The target is a DUF2794 domain-containing protein from Alphaproteobacteria, or possibly one domain of it: MTEQPSSNFFNVKIRSQNRLAAVFPVQFSRRELNDILSIYGTGVINGEWRDYAIDHLGDRAIFSIFRRSSEVPLYRVEKHPALEKRQGLYSVITATGLILKRGHELKNVLKVFDKRKFRVVE

The starting binder is a nanobody: QVQLQESGGGLVQAGGSLRLSCAASRSGFDYFMANWYRQPPGMQRELVATIFGSGGTAYADSVKGRFTISRDRARNTVYLQMNSLKPEDTGVYYCNALSMDDETGRLAEYWGQGTQVTVSS

Predicted structure:
Amino acid sequence: MTEQPSSNFFNVKIRSQNRLAAVFPVQFSRRELNDILSIYGTGVINGEWRDYAIDHLGDRAIFSIFRRSSEVPLYRVEKHPALEKRQGLYSVITATGLILKRGHELKNVLKVFDKRKFRVVE
Amino acid sequence: QVQLQESGGGLVQAGGSLRLSCAASRSGFDYFMANWYRQPPGMQRELVATIFGSGGTAYADSVKGRFTISRDRARNTVYLQMNSLKPEDTGVYYCNALSMDDETGRLAEYWGQGTQVTVSS
């Protein structure tokens, strides 16, 4: 049996383990979440992705994308302010830690998912 | 506090139609996305259709061309029009929304209680 949507499995566990992390965690803004969730939604509908988790940590925010009940995400979309003046505030990272794209503008970084040609609409 | 309430489920013969409604308890409820999920008997819940805050939509392959997600912002309601229903569409249908909690400024996920859809052969 495949696991439930993200609210039942990954979000609850990850958030509870971070209760001691920071008074002011790094968060995604409303605009950032709109951009990420638009890409995430099409991946879920076309059957490539099943779950997500969001972590707001002291040094970064992470949107994790999962195929199924695996605890290892397929991709992570990260916002990491300490890197803003270096290689960029945002990145997409694979399960093995490979950085697929890093940059200063989230929409540009998320374009790495366009190469996968989601099968939602033409 | 926002509550989602589904309605419109019931028993229908194969080939028939139903329209599900998901009403939000707060006027002006703004969301990043609203979803319909279903849970067939003895199976896990699965995503069926999505409508984004921007108005774009996406569908699972199993329902494309038969189901349509839409919304009426004035009524704070999301709809699922289900046509050409099949026995395998039987299950509990849940609406779900991902939004920002106004009081905390944090992401929040809201679920309805579910509505039963039974498609007889």
């Amino acid at each position: 049996m495949t696991e439930q949507p993200s609210s039942n499995f990954f979000n609850v566990k990850i958030r509870s383990q971070n209760r001691l992390a920071a008074v002011f965690p790094v968060q995604f803004s409303r605009r950032e979440l709109n951009d990420i969730l638009s890409i995430y939604g099409t991946g879920v509908i076309n059957g490539e992705w099943r779950d997500y988790a969001i972590d707001h940590l002291g040094d970064r925010a992470i949107f994790s994308i999962f195929r199924r009940s695996s605890e290892v995400p397929l991709y992570r979309v990260e916002k990491h302010p300490a890197l803003e003046k270096r290689q960029g505030l945002y990145s997409v990272i694979t399960a093995t830690g490979l950085i697929l794209k890093r940059g200063h503008e989230l929409k540009n970084v998320l374009k790495v998912f366009d190469k996968r040609k989601f099968r939602v609409v033409e | 506090q926002v509550q989602l309430q589904e309605s419109g489920g019931g028993l229908v013969q194969a080939g028939g139609s139903l329209r599900l409604s998901c009403a939000a308890s707060r006027s002006g409820f703004d969301y990043f996305m609203a979803n319909w999920y279903r849970q067939p008997p003895g199976m896990q819940r699965e995503l069926v259709a999505t409508i984004f805050g921007s108005g774009g939509t996406a569908y699972a392959d199993s329902v494309k061309g038969r189901f349509t997600i839409s919304r009426d912002r004035a009524r704070n309601t999301v709809y699922l029009q289900m046509n050409s229903l099949k026995p395998e569409d039987t299950g509990v249908y849940y609406c779900n929304a991902l939004s920002m909690d106004d009081e905390t400024g944090r992401l929040a996920e809201y679920w309805g209680q579910g509505t039963q859809v039974t498609v007889s052969s």

The site centres on a helical stretch of the target, from Arg30 to Ile45, and a strand carrying Tyr52, Ile54 and His56. At the start, the binder's Asp30 forms a salt bridge with target Arg30, its Phe32, Leu47 and Phe52 lie along the helical surface, and its CDR3 loop reaches the strand. Numbering runs sequentially along each chain, not by an antibody scheme. Every structure and binding outcome here is a prediction, with no measurement behind it.

What happens when binder arginine 106 changes to leucine in CDR3? The variant is predicted to bind better and becomes the running best. Arg106 only grazes target Pro25, Gln27 and His56, whereas Leu106 rests against His56, a ring that may suit a compact nonpolar partner. The binder also shifts, gaining a hydrogen bond from its Glu109 to target Tyr52 and losing the contact of its Trp111 with target Pro5.

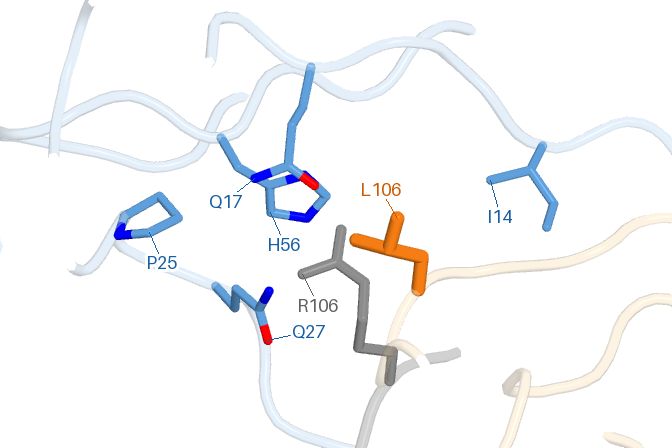
Binder arginine 106 to leucine, with the old side chain gray, the new one orange, and target residues including Pro25, Gln27 and His56 blue. Here and below, any dashes link polar atoms that lie close in one sampled model; the discussion ignores those that don't recur across predictions.

How does changing binder glutamate 109 to glutamine, also in CDR3, compare? It is predicted to weaken binding greatly. Glu109 hydrogen-bonds to target Tyr52 and lies against it, while Gln109 instead meets target Val12 and bonds to its backbone. The repositioned binder gains contacts with target Tyr40 and Tyr52 elsewhere, but its Leu47 leaves target Val44 and Ile45, and its Leu98 leaves target Leu37. The carboxylate may help hold the better orientation, and it stays.

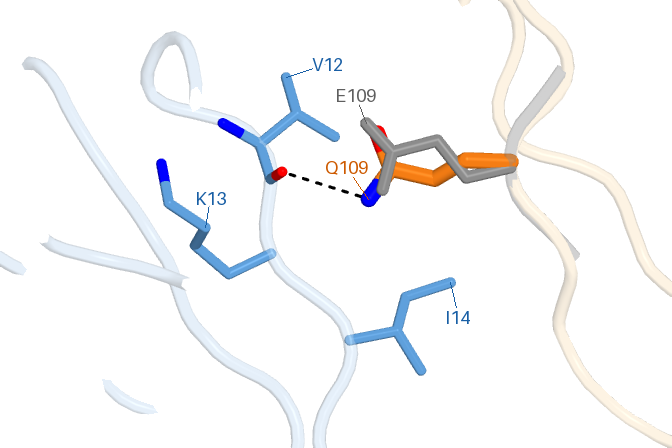
Binder glutamate 109 to glutamine, beside target Val12, Lys13 and Ile14.

Does changing binder tyrosine 110 to phenylalanine matter? This variant is predicted to bind worse and is dropped. Neither ring keeps a lasting contact with the target from this CDR3 position. The binder moves, but the contacts do not explain the loss.

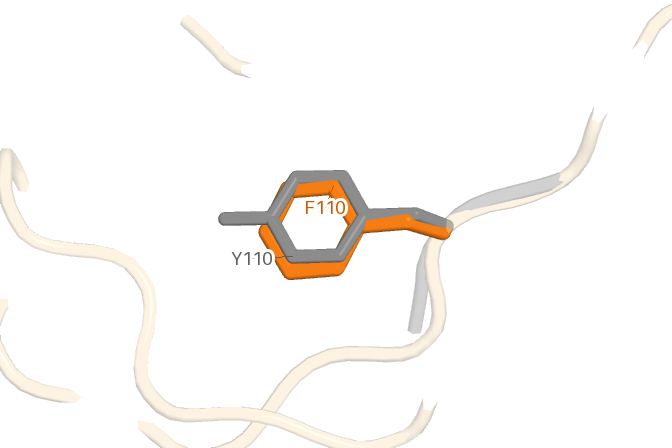
Binder tyrosine 110 to phenylalanine, with no target residue near enough to draw.

What follows from three binder substitutions together: threonine 50 to leucine, leucine 98 to tyrosine and glycine 105 to aspartate? The set is predicted to strengthen binding, and all three join Leu106 in the running best. In CDR2, Thr50 hardly reaches target Ile45, whereas Leu50 covers both Gly41 and Ile45, plausibly a better match for that nonpolar patch. In CDR3, Tyr98 keeps the leucine's contacts with target Leu37 and Tyr52, and Asp105, like the glycine, only brushes target Gln27. As the binder resettles, its Met100 gains target Leu33 and its Trp111 regains target Pro5. No single substitution can be given the credit.

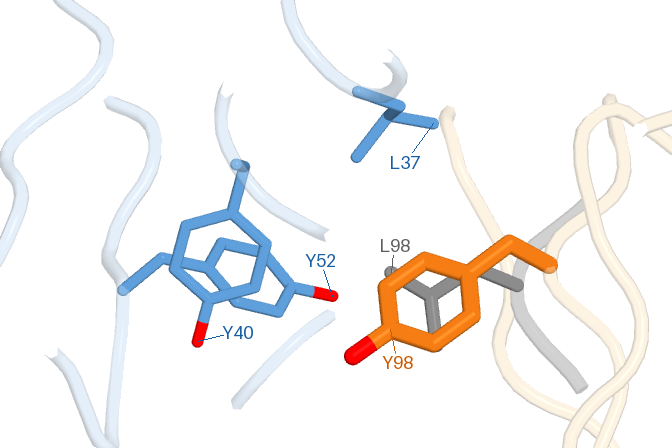
Binder leucine 98 to tyrosine, beside target Leu37, Tyr40 and Tyr52.

What if the binder changes leucine 50 to phenylalanine, phenylalanine 52 to tyrosine and leucine 107 to aspartate? The result is predicted to bind far worse. In the running best, these positions respectively touch target Gly41 and Ile45, target Ser38, and target Leu37, Tyr52 and Ile54. The variant cannot be placed reliably, so its contacts are unknown. Extra bulk in CDR2 or a charge on a hydrophobic patch could each contribute.

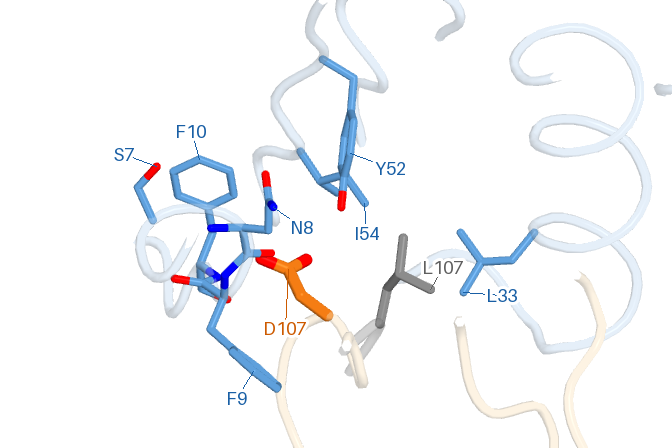
Binder leucine 107 to aspartate, among target residues including Phe9, Leu33, Tyr52 and Ile54.

What does binder phenylalanine 52 to valine do alone? It is predicted to be severely damaging. Phe52 lies against target Ser38, and with valine no dependable arrangement emerges. A short, branched side chain may fail to span the gap to the helix, so even a residue with one evident partner can matter.

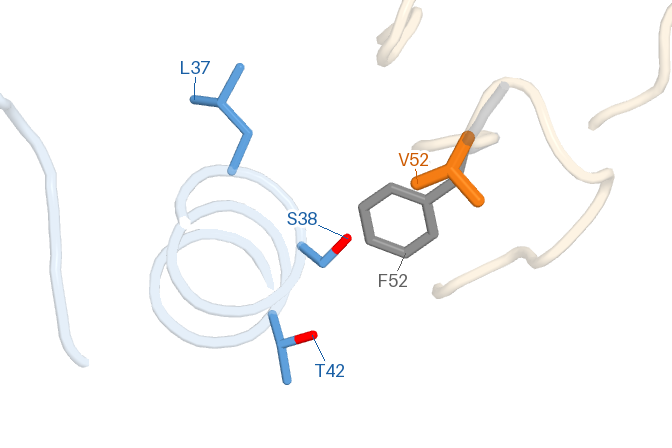
Binder phenylalanine 52 to valine, near target Leu37, Ser38 and Thr42.

How does returning binder leucine 106 to arginine play out? The reversal is predicted to weaken binding sharply. It removes the leucine that sits on target His56 and leaves the binder's position uncertain. Both comparisons at this site thus favor leucine, perhaps because a long, charged side chain settles less well there.

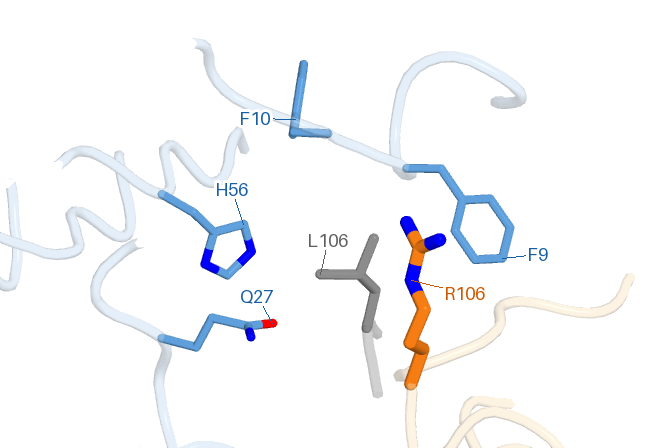
Binder leucine 106 to arginine, near target Phe9, Phe10, Gln27 and His56.

What comes of changing binder aspartate 30 to asparagine, tyrosine 98 to tryptophan and leucine 107 to glutamine? Together they are predicted to be very damaging, and the new contacts cannot be trusted. Asparagine lacks the charge that pairs with target Arg30, tryptophan may crowd target Leu37 and Tyr52, and glutamine brings polarity to leucine's hydrophobic patch. Their effects cannot be separated.

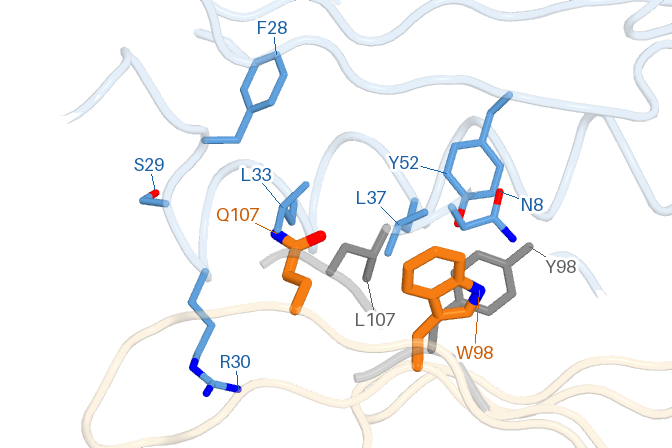
Binder leucine 107 to glutamine and tyrosine 98 to tryptophan, near target Arg30, Leu33, Leu37 and Tyr52.

How does the binder fare with phenylalanine 32 to glycine, phenylalanine 52 to glutamine and leucine 107 to threonine? It is predicted to bind much worse, with no settled placement. Phe32, in CDR1, spans target Arg30, Leu33, Asn34 and Leu37, and glycine has no side chain to do so. All three substitutions remove nonpolar surface from the interface, a likely shared cause.

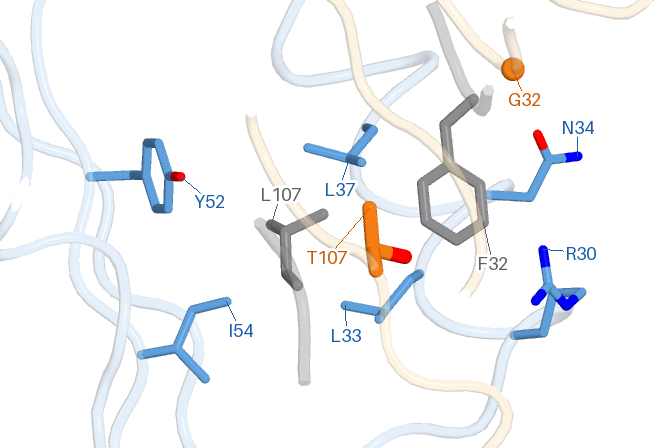
Binder leucine 107 to threonine and phenylalanine 32 to glycine, near target Leu33, Leu37, Tyr52 and Ile54.

What about binder aspartate 30 to lysine, phenylalanine 32 to tryptophan and aspartate 102 to glutamate? This combination is predicted to weaken binding severely, leaving the complex ill defined. Lysine puts a like charge where aspartate pairs with target Arg30, and tryptophan may be too large for phenylalanine's place on the helix. Asp102, in CDR3, only skims target Arg30, so it seems a less likely cause, though none is isolated.

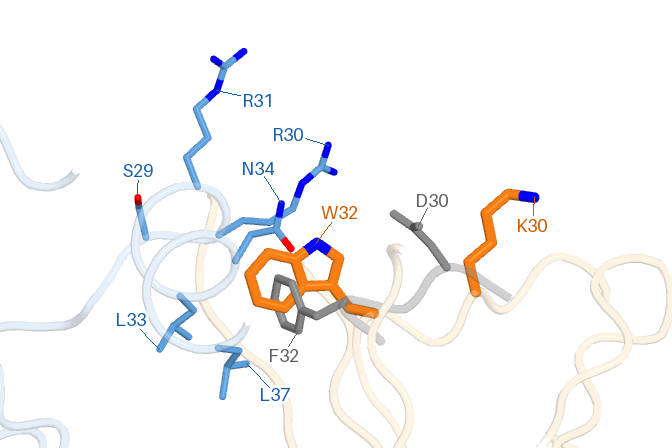
Binder phenylalanine 32 to tryptophan and aspartate 30 to lysine, near target Arg30, Leu33, Asn34 and Leu37.

What is the effect of binder phenylalanine 32 to tyrosine, tyrosine 59 to phenylalanine and threonine 104 to serine? The variant is predicted to bind far worse. The binder shifts, and Tyr32 keeps target Leu33, Asn34 and Leu37 but loses Arg30. CDR2 position 59 remains in marginal contact with target Ile45. In CDR3, Ser104 gains a backbone hydrogen bond to target Arg19, where threonine has no steady partner. A new hydrogen bond evidently need not improve the whole, and the lost Arg30 contact is only one possible reason.

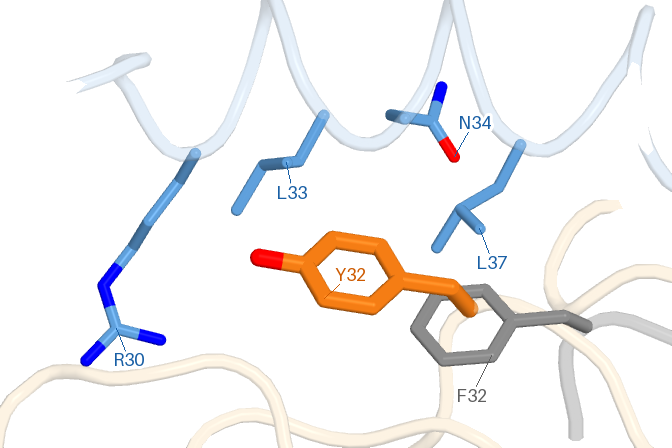
Binder phenylalanine 32 to tyrosine, beside target Arg30, Leu33, Asn34 and Leu37.

Where do binder phenylalanine 32 to leucine, leucine 50 to phenylalanine and glutamate 109 to serine lead? They are predicted to be highly damaging, and no reliable structure results. Leucine may cover less of the helix than Phe32, phenylalanine may crowd target Gly41 and Ile45, and serine is probably too short to bond to target Tyr52. Any of these could be responsible.

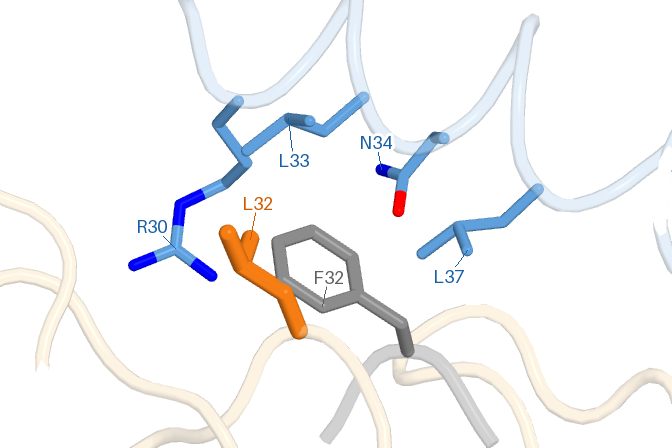
Binder phenylalanine 32 to leucine, beside target Arg30, Leu33, Asn34 and Leu37.

What happens with binder methionine 100 to aspartate in CDR3? This substitution is predicted to weaken binding greatly. Met100 lies against target Arg30 and Leu33, while aspartate's contacts are unresolved. An acid near arginine might look attractive, but this position probably needs nonpolar contact with the leucine and the arginine's hydrocarbon stem.

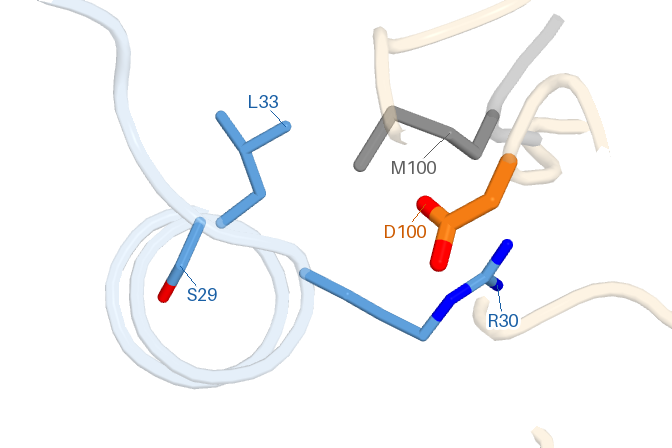
Binder methionine 100 to aspartate, near target Ser29, Arg30 and Leu33.

How does binder leucine 107 to tyrosine compare? It is predicted to bind much worse. Leucine nestles among target Leu37, Tyr52 and Ile54, whereas the tyrosine variant finds no convincing fit. A rigid ring with a polar tip may not suit that space.

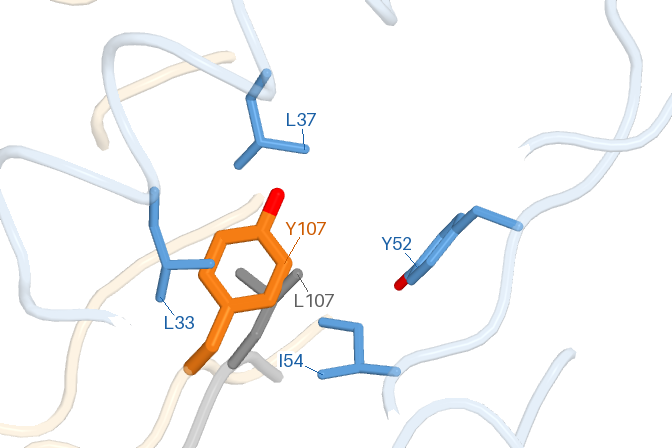
Binder leucine 107 to tyrosine, near target Leu33, Leu37, Tyr52 and Ile54.

And binder leucine 107 to aspartate on its own? It is predicted to be severely damaging, with no trustworthy placement. A carboxylate is probably costly to bury against target Leu37, Tyr52 and Ile54. This substitution could alone account for the earlier triple variant that contains it, although that does not clear the other two.

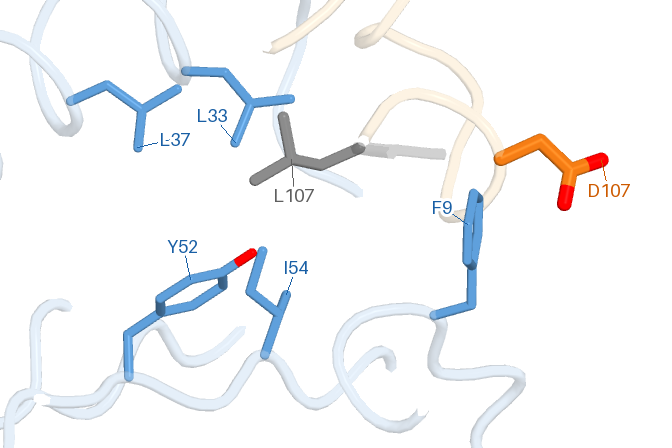
Binder leucine 107 to aspartate, near target Phe9, Leu37, Tyr52 and Ile54.

What does changing binder alanine 108 to leucine do? The variant is predicted to bind far worse, and its position on the target is unclear. Ala108 has no persistent target partner, so contacts offer no explanation. Added bulk might disturb the shape of CDR3.

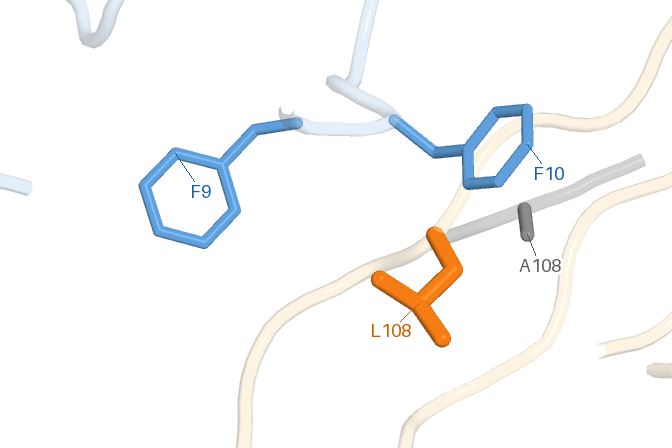
Binder alanine 108 to leucine, near target Phe9 and Phe10.

The best design overall carries threonine 50 to leucine, leucine 98 to tyrosine, glycine 105 to aspartate and arginine 106 to leucine. It is predicted to bind far better than the start, with a confidently modelled interface.

Its sequence is: QVQLQESGGGLVQAGGSLRLSCAASRSGFDYFMANWYRQPPGMQRELVALIFGSGGTAYADSVKGRFTISRDRARNTVYLQMNSLKPEDTGVYYCNAYSMDDETDLLAEYWGQGTQVTVSS

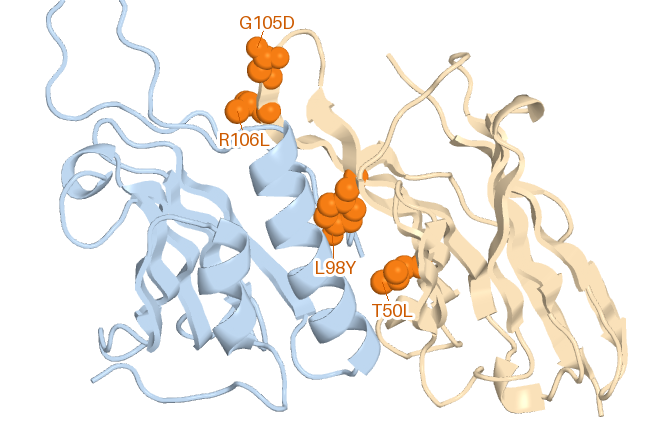
The whole final complex, with the target pale blue, the binder pale orange and the side chains that differ from the start as orange spheres.

The predictions favor a binder that covers the target's helical face with closely fitted, largely nonpolar side chains. Binder Phe32 and Met100 meet target Arg30 and Leu33, binder Phe52 meets target Ser38, and binder Leu47 and Leu50 surround target Ile45. Binder Tyr98 and Leu107 bridge target Leu37 and Tyr52, while binder Leu106 rests on target His56. Two binder acids add polar links: Glu109 to target Tyr52, and Asp30, never varied alone, to target Arg30.

In the binder, the predictions argue against aspartate at 100 or 107, arginine at 106, a small side chain at 52, a neutral amide at 109 and extra bulk at 107 or 108. They also favor keeping Ala108 and Tyr110, since a residue without a steady target contact is not necessarily free to change.